# Shaping a minibinder against a VCBS repeat-containing protein

The target is a VCBS repeat-containing protein from Bradyrhizobium, or possibly one domain of it. Its site combines beta strands and loops, with both nonpolar and charged side chains.

Target sequence: MRLRTFARNTVRKIDLTGDGREDYIVDFQDTKCGDRQPTFCGTGGCVMKILVMLPDGSVREVFDGYVRGYKIMVPPVKRGAARTVRFDLHGSFCGGFGPQACWKTKAITATSFAFEQP

The binder has 69 residues and faces the site with helix 2, helix 3 and the loop between them.

Starting sequence: GPEELAREFEEMMRQVAEENGVDPEMLREIARSFLANLRENGFKDDEIRVLAMAFVQMIREMLQAMAQQ

Predicted starting complex, target first:
């Protein structure tokens, strides 16, 4: 596999948990892998990972999944509050078929999570 | 440092190759190309480390899926 290009937005640094430490969003939707078949994307979108920075300086992966997109919701009113992310998902996560519009939201903490398919 | 990051990433890829019975030199070449590309495009070492961790896991999952076919 030969990577030809990484978009600068493949890694986004932002304080998601509200603790003053920058966290990481890794989102492969704009990354190309040369002429190899993409391993980052499928019918549910492309791989997204969220890694939070812990007080000891290590990072913890709290989310790993395929998403069709994401949006960081408006900033929290209170300083130190966790940010909420909206995840656009395969319709099966909402009990429907793939083309069905489906989204879920989650406040980002140091606790790992995954979305359940009904 | 940058040389230590490269050694760590290449070692992770070698281990993935060993776990899945693929040529470790192939995955090491991919690792070198990955690092060179990211440095050339101005990613910082902390960004590269996070991307490398994500990439190794994605390669592992891809190889495991292929082995189940």
């Amino acid at each position: 596999m030969r990577l030809r290009t990484f978009a600068r937005n493949t890694v986004r640094k932002i304080d998601l948990t509200g603790d003053g430490r920058e966290d990481y969003i890794v989102d492969f939707q704009d990354t190309k892998c040369g002429d190899r078949q993409p391993t980052f994307c499928g019918t549910g979108g492309c791989v997204m990972k969220i890694l939070v920075m812990l007080p000891d300086g290590s990072v913890r992966e709290v989310f790993d999944g395929y998403v069709r997109g994401y949006k960081i919701m408006v900033p929290p009113v209170k300083r130190g509050a966790a940010r909420t992310v909206r995840f656009d998902l395969h319709g099966s996560f909402c009990g429907g078929f793939g083309p069905q519009a489906c989204w879920k939201t989650k406040a980002i903490t140091a606790t790992s999570f995954a979305f359940e398919q009904p | 440092g940058p040389e230590e990051l490269a050694r760590e990433f290449e070692e992770m890829m070698r281990q993935v190759a060993e776990e899945n019975g693929v040529d470790p030199e192939m995955l090491r070449e991919i690792a070198r190309s990955f690092l060179a590309n990211l440095r050339e495009n101005g990613f910082k070492d902390d960004e590269i480390r996070v991307l490398a961790m994500a990439f190794v896991q994605m390669i592992r999952e891809m190889l495991q899926a292929m082995a189940q076919q």

All structures and effects on binding described here come from computational prediction, with no laboratory measurement behind them. Each mutant is built from the best design so far and compared with it.

## The binding helices and their loop

Q: What do L51M, M58D and E61Q, all in helix 3, do together?

A: Predicted affinity is far lower, and the edits are dropped. Binder L51 originally rests against target V11 and F28, and M58 against target F28, F40 and V47. The mutant cannot be placed reliably. Burying aspartate in that nonpolar patch is a plausible cause, though the edits are not separated.

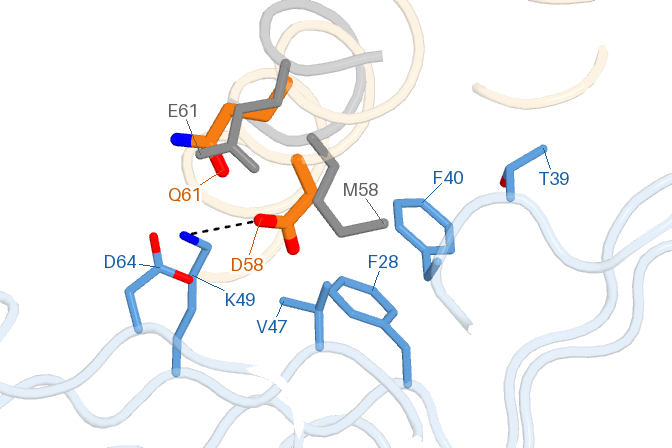
M58D and E61Q near target F28, F40, V47 and D64, with old side chains gray, new ones orange and target residues blue. Each close-up shows one of several predicted models, with close polar atoms joined by dashes; the description keeps to bonds found in a majority of the models.

Q: How does helix 2 respond to I30L with N37E?

A: Predicted affinity is about the same, so neither is kept. L30 makes fuller contact with target M1. E37 trades a hydrogen bond to the target's R4 backbone for one to its T5 backbone and leans on target L3 and R4, while binder F55 loses target L3. These shifts may cancel.

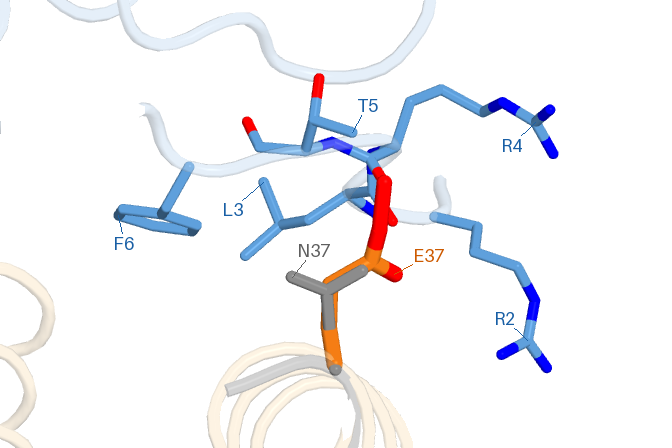
N37E beside target L3, R4 and T5.

Q: What follows from F43I in the loop, plus Q57N and E61L in helix 3?

A: The modelled interaction gets weaker, and the starting design stays. F43 lies against target F6 and R8 beforehand; afterwards the binder's position is uncertain. Losing the ring may outweigh any relief from removing binder E61's negative charge near target D64.

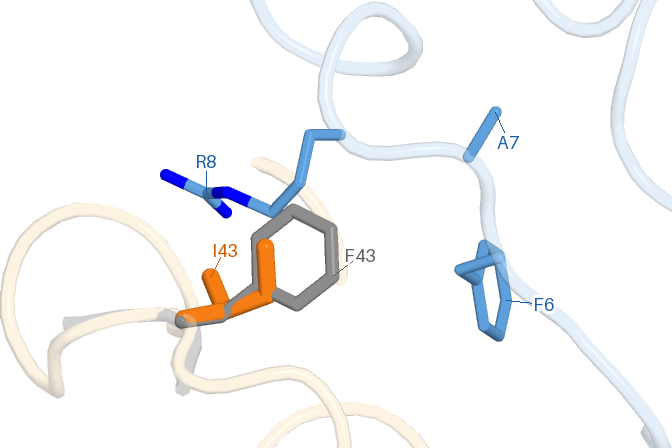
F43I overlaid on the earlier pose, near target F6, A7 and R8.

Q: Suppose helix 3 takes V50P and M58Y?

A: The modelled interaction becomes much weaker, and both are discarded. V50 normally touches target Y24 and M58 meets the patch around target F40, but no dependable arrangement emerges for the mutant. Proline may distort the helix, tyrosine may crowd the patch, or both.

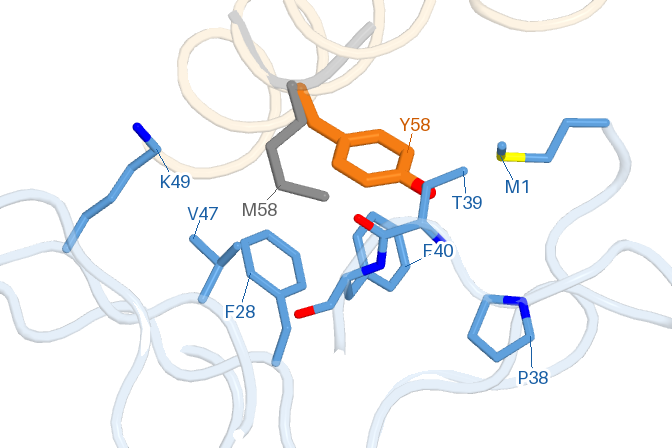
M58Y overlaid on the earlier pose, near target F28, F40 and V47.

Q: What does I30L in helix 2 do alone?

A: Predicted affinity hardly moves, and I30 stays. Either side chain only grazes target M1, and binder M53 loses contact with target V59. Position 30 seems too peripheral for this swap to matter.

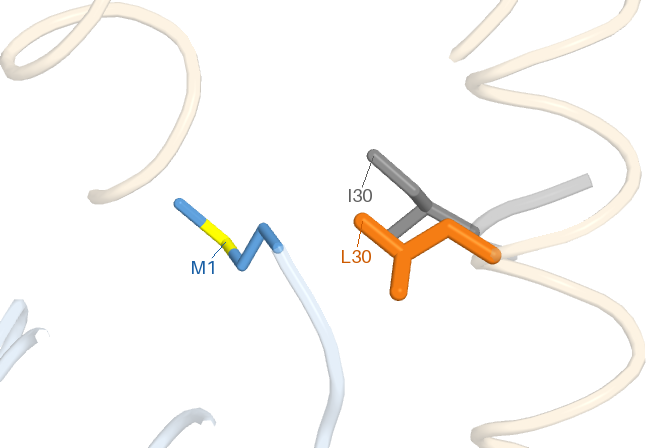
I30L beside target M1.

Q: How do E47P and R49V fare early in helix 3?

A: Predicted affinity is much lower, so neither carries forward. E47 forms salt bridges with target R8 and K13, whereas R49 has no steady partner. The mutant has no trustworthy placement. Proline removes both the acid and a backbone hydrogen-bond donor, making it the likelier culprit.

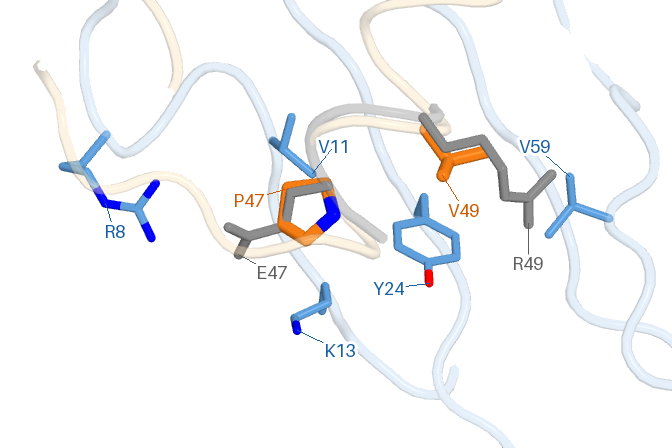
E47P and R49V overlaid on the earlier pose, near target R8, V11 and K13.

Q: What about N41Y in helix 2, with M53E and M62D in helix 3?

A: The modelled interaction is far weaker, and the set is dropped. Originally M53 rests on target V59, while N41 and M62 only skim the target. The mutant's contacts cannot be read reliably, but turning nonpolar methionines into acids may make this face costly to bury.

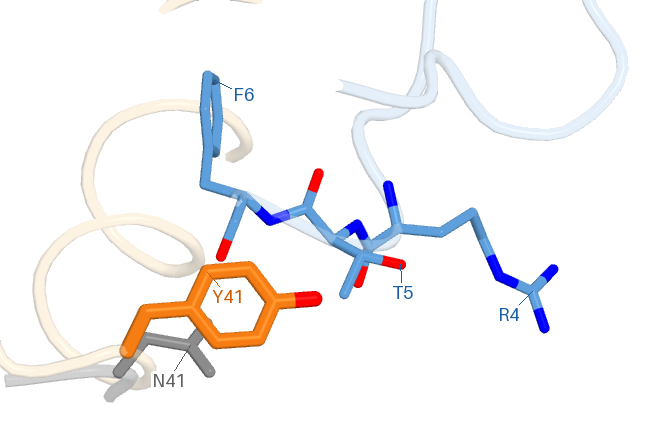
N41Y overlaid on the earlier pose, near target R4, T5 and F6.

## Helix 2 and the loop against the target's N-terminal stretch

Q: What is the effect of S33T in helix 2?

A: Predicted affinity is essentially unchanged, and S33 remains. Serine brushes target L3, while threonine has no consistent contact. Elsewhere, binder V50 gains target V11 and V26, and M58 loses target F28, with no evident net benefit.

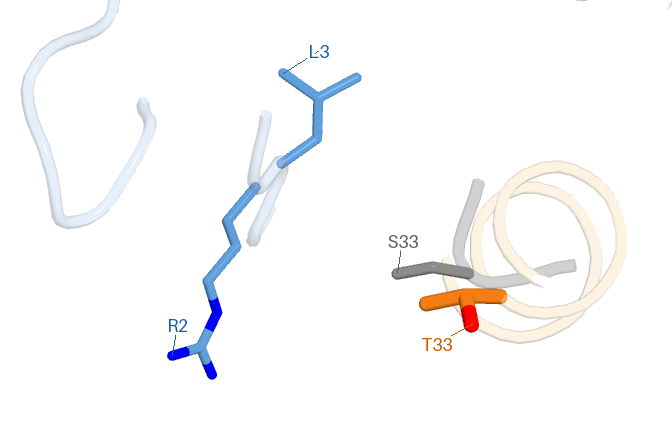
S33T beside target R2 and L3.

Q: What happens with F34I in helix 2 and F43W in the loop?

A: The modelled interaction gets stronger, and this becomes the best design so far. W43 keeps target F6 and R8 and extends to T10 and V11. I34 holds target F6 but releases L3. Binder F55 gains target F6, and N37 loses its hydrogen bond to the target's R4 backbone. Tryptophan's broader ring plausibly helps by covering more surface, although neither edit is tested alone.

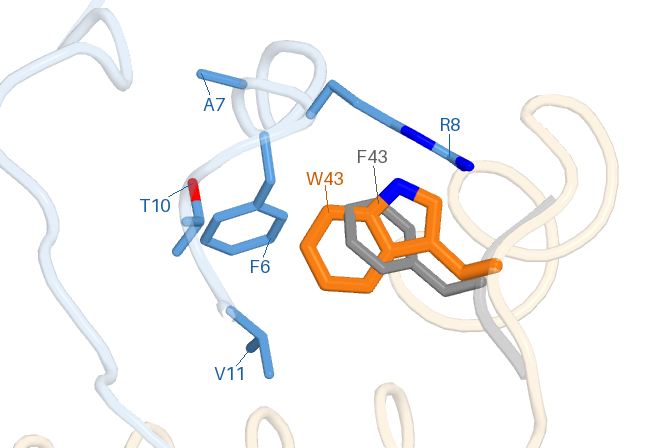
F43W among target F6, R8, T10 and V11.

Q: With I34 and W43 in place, what does N41L in helix 2 do?

A: Predicted affinity is lower, so N41 stays. Asparagine scarcely reaches target R8, whereas leucine touches target T5 and makes a backbone hydrogen bond to R8. These added contacts do not explain the decline.

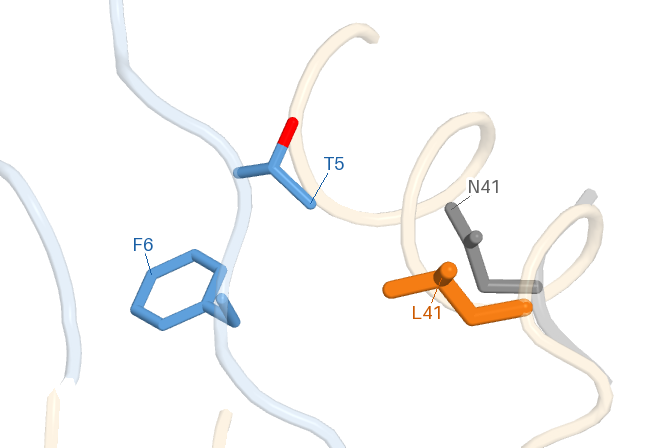
N41L beside target T5 and F6.

## The face of helix 3

Q: How does F55W, midway along helix 3, compare?

A: The modelled interaction is about as strong as before, and the edit is not kept. Tryptophan retains target L3, F6 and F40 and adds M1. Reaching that terminal residue appears to be worth little.

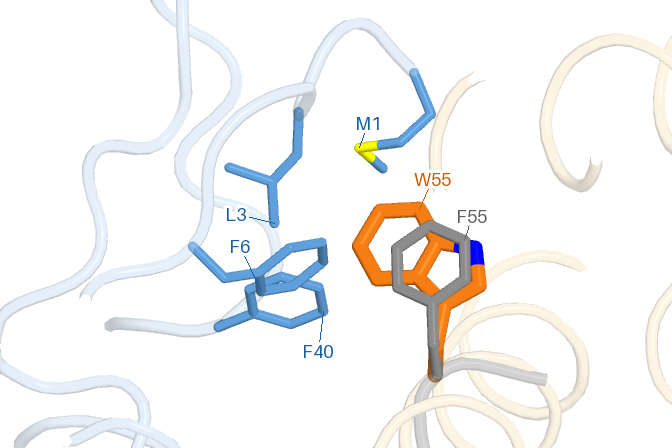
F55W among target M1, L3, F6 and F40.

Q: What comes of combining V50I, Q57K and I59V in helix 3?

A: Predicted affinity is higher, and all three carry forward. I50 keeps target Y24 and adds target V11 and V59. Where glutamine made only glancing contact, K57 forms salt bridges with target E61 and D64, despite the target's positive K49 nearby. Binder position 59 has no steady contact either way, and E47 loses its salt bridge to target K13. Fuller packing and charge pairing may both contribute.

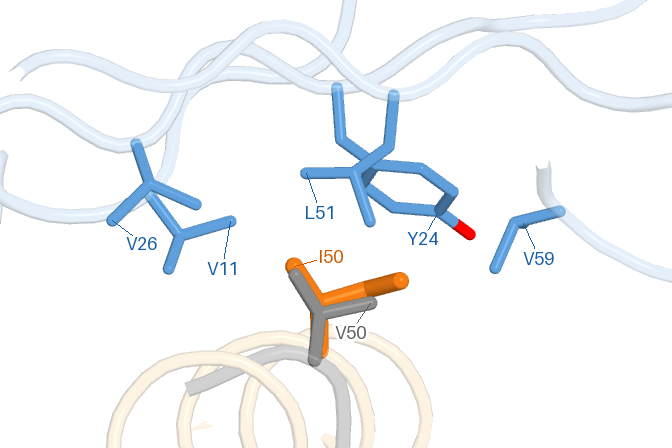
V50I among target V11, Y24, V26 and V59.

Q: On this background, what does F55L do?

A: The modelled interaction gets stronger, and L55 joins the best design so far. It keeps target F6 and F40 and exchanges target L3 for F28. Since tryptophan made little difference earlier, fit against these target rings seems to matter more than size.

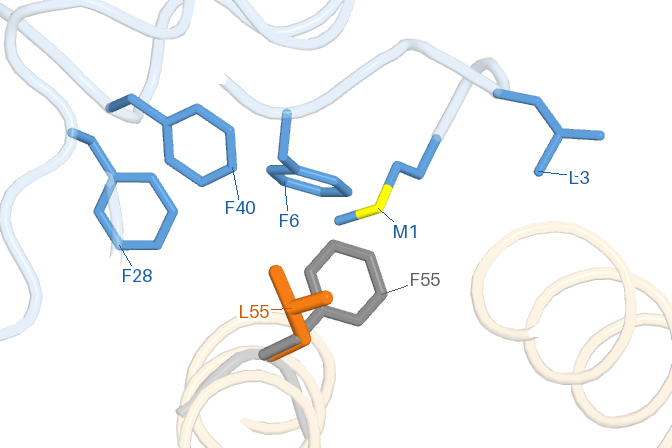
F55L among target L3, F6, F28 and F40.

Q: What happens with I50A in the same helix?

A: Predicted affinity is far lower, so I50 stays. Alanine still touches target Y24 but loses target V11 and V59. This lone edit suggests that position 50 needs enough nonpolar bulk to span these strand residues.

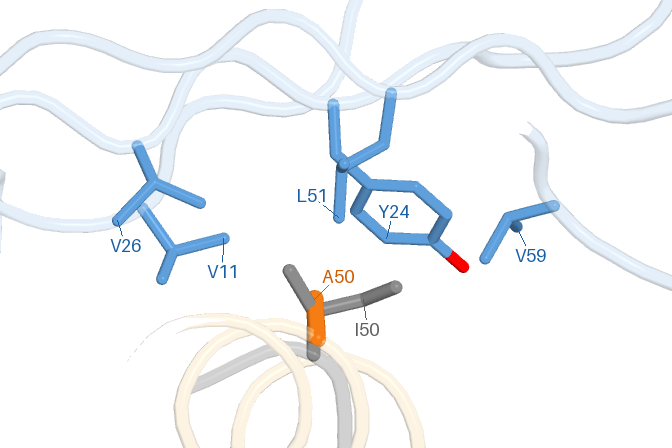
I50A among target V11, Y24 and V59.

## The loop and the first turns of helix 3

Q: How does W43L in the loop fare alongside D46E in helix 3?

A: The result is a much weaker modelled interaction, and both are set aside. W43 covers target F6, R8, T10 and V11, while D46 pairs with target K13 and hydrogen-bonds to Y24. How the mutant sits is unclear. Leucine may cover too little, and glutamate's extra length may misplace the charge.

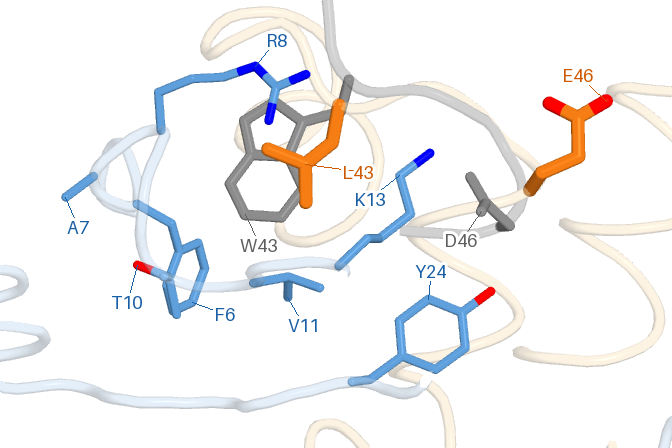
W43L and D46E overlaid on the earlier pose, near target F6, R8, K13 and Y24.

Q: What do D46Y and L51W do in helix 3?

A: Predicted affinity falls sharply, and neither is retained. Beforehand, D46 engages target K13 and Y24, and binder L51 nestles against target F6 and F28. No convincing complex emerges afterwards. Lost charge pairing or crowding by the rings could be responsible.

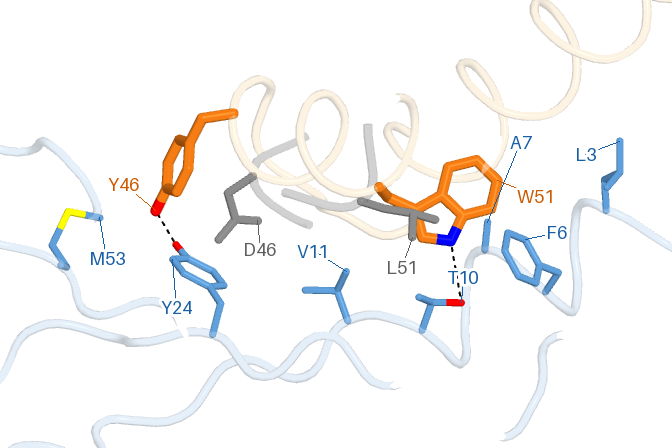
L51W and D46Y near target F6, T10, V11 and Y24.

Q: What does the binder edit L51F do by itself?

A: The modelled interaction gets weaker, so leucine stays. Phenylalanine keeps target F6 and F28 and adds T10 and V11. However, binder I50 loses target V11, and binder L55 loses target F6 and F28. The ring seems to gain its contacts at its neighbours' expense.

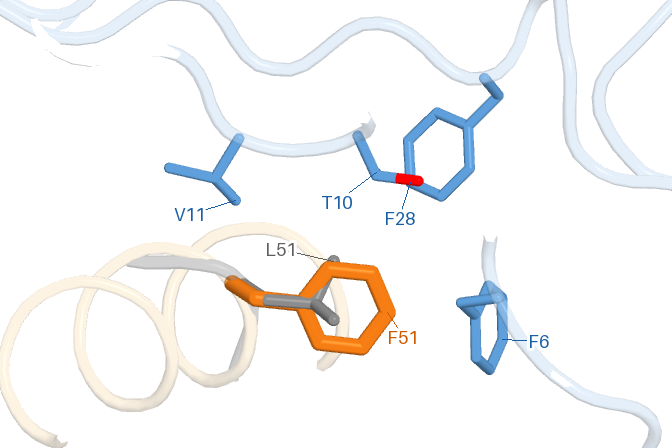
L51F among target F6, T10, V11 and F28.

## The whole interface

The best design overall carries F34I, F43W, V50I, F55L, Q57K and I59V, and its predicted affinity is far higher than the starting design's.

Final sequence: GPEELAREFEEMMRQVAEENGVDPEMLREIARSILANLRENGWKDDEIRILAMALVKMVREMLQAMAQQ

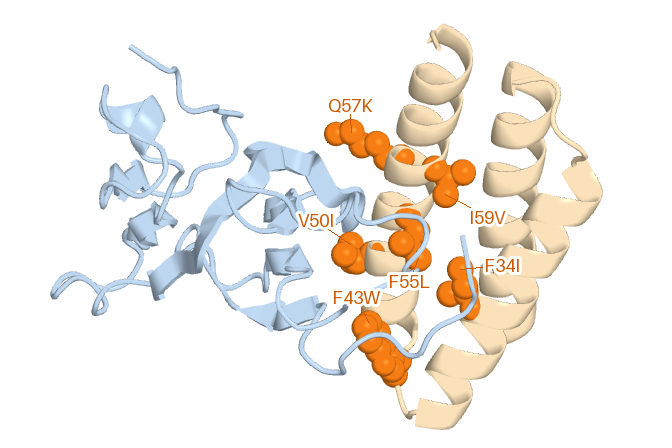
The final complex, with the target pale blue, the binder pale orange and side chains that differ from the start as orange spheres.

The predictions favor a closely fitted nonpolar face on helix 3: isoleucine at 50 against target V11, Y24 and V59, leucines at 51 and 55 against target F6 and F28, and methionine at 58 against target F28, F40 and V47. Beside it, a broad tryptophan at 43 joins binder I34 and L38 around target F6.

Complementary charges border this face, with binder D46 paired to target K13, E47 to target R8, and K57 to target E61 and D64. Single edits support the preferences at 50, 51 and 55; the others rest on contacts and combined edits.

The predictions argue against alanine at 50 and aromatic rings at 51. Less directly, they disfavor proline in helix 3, acids in place of its methionines, smaller side chains at 43 and replacement of D46. Above all, they favor side chains that fit alongside their neighbours, since added contacts alone do not ensure higher predicted affinity.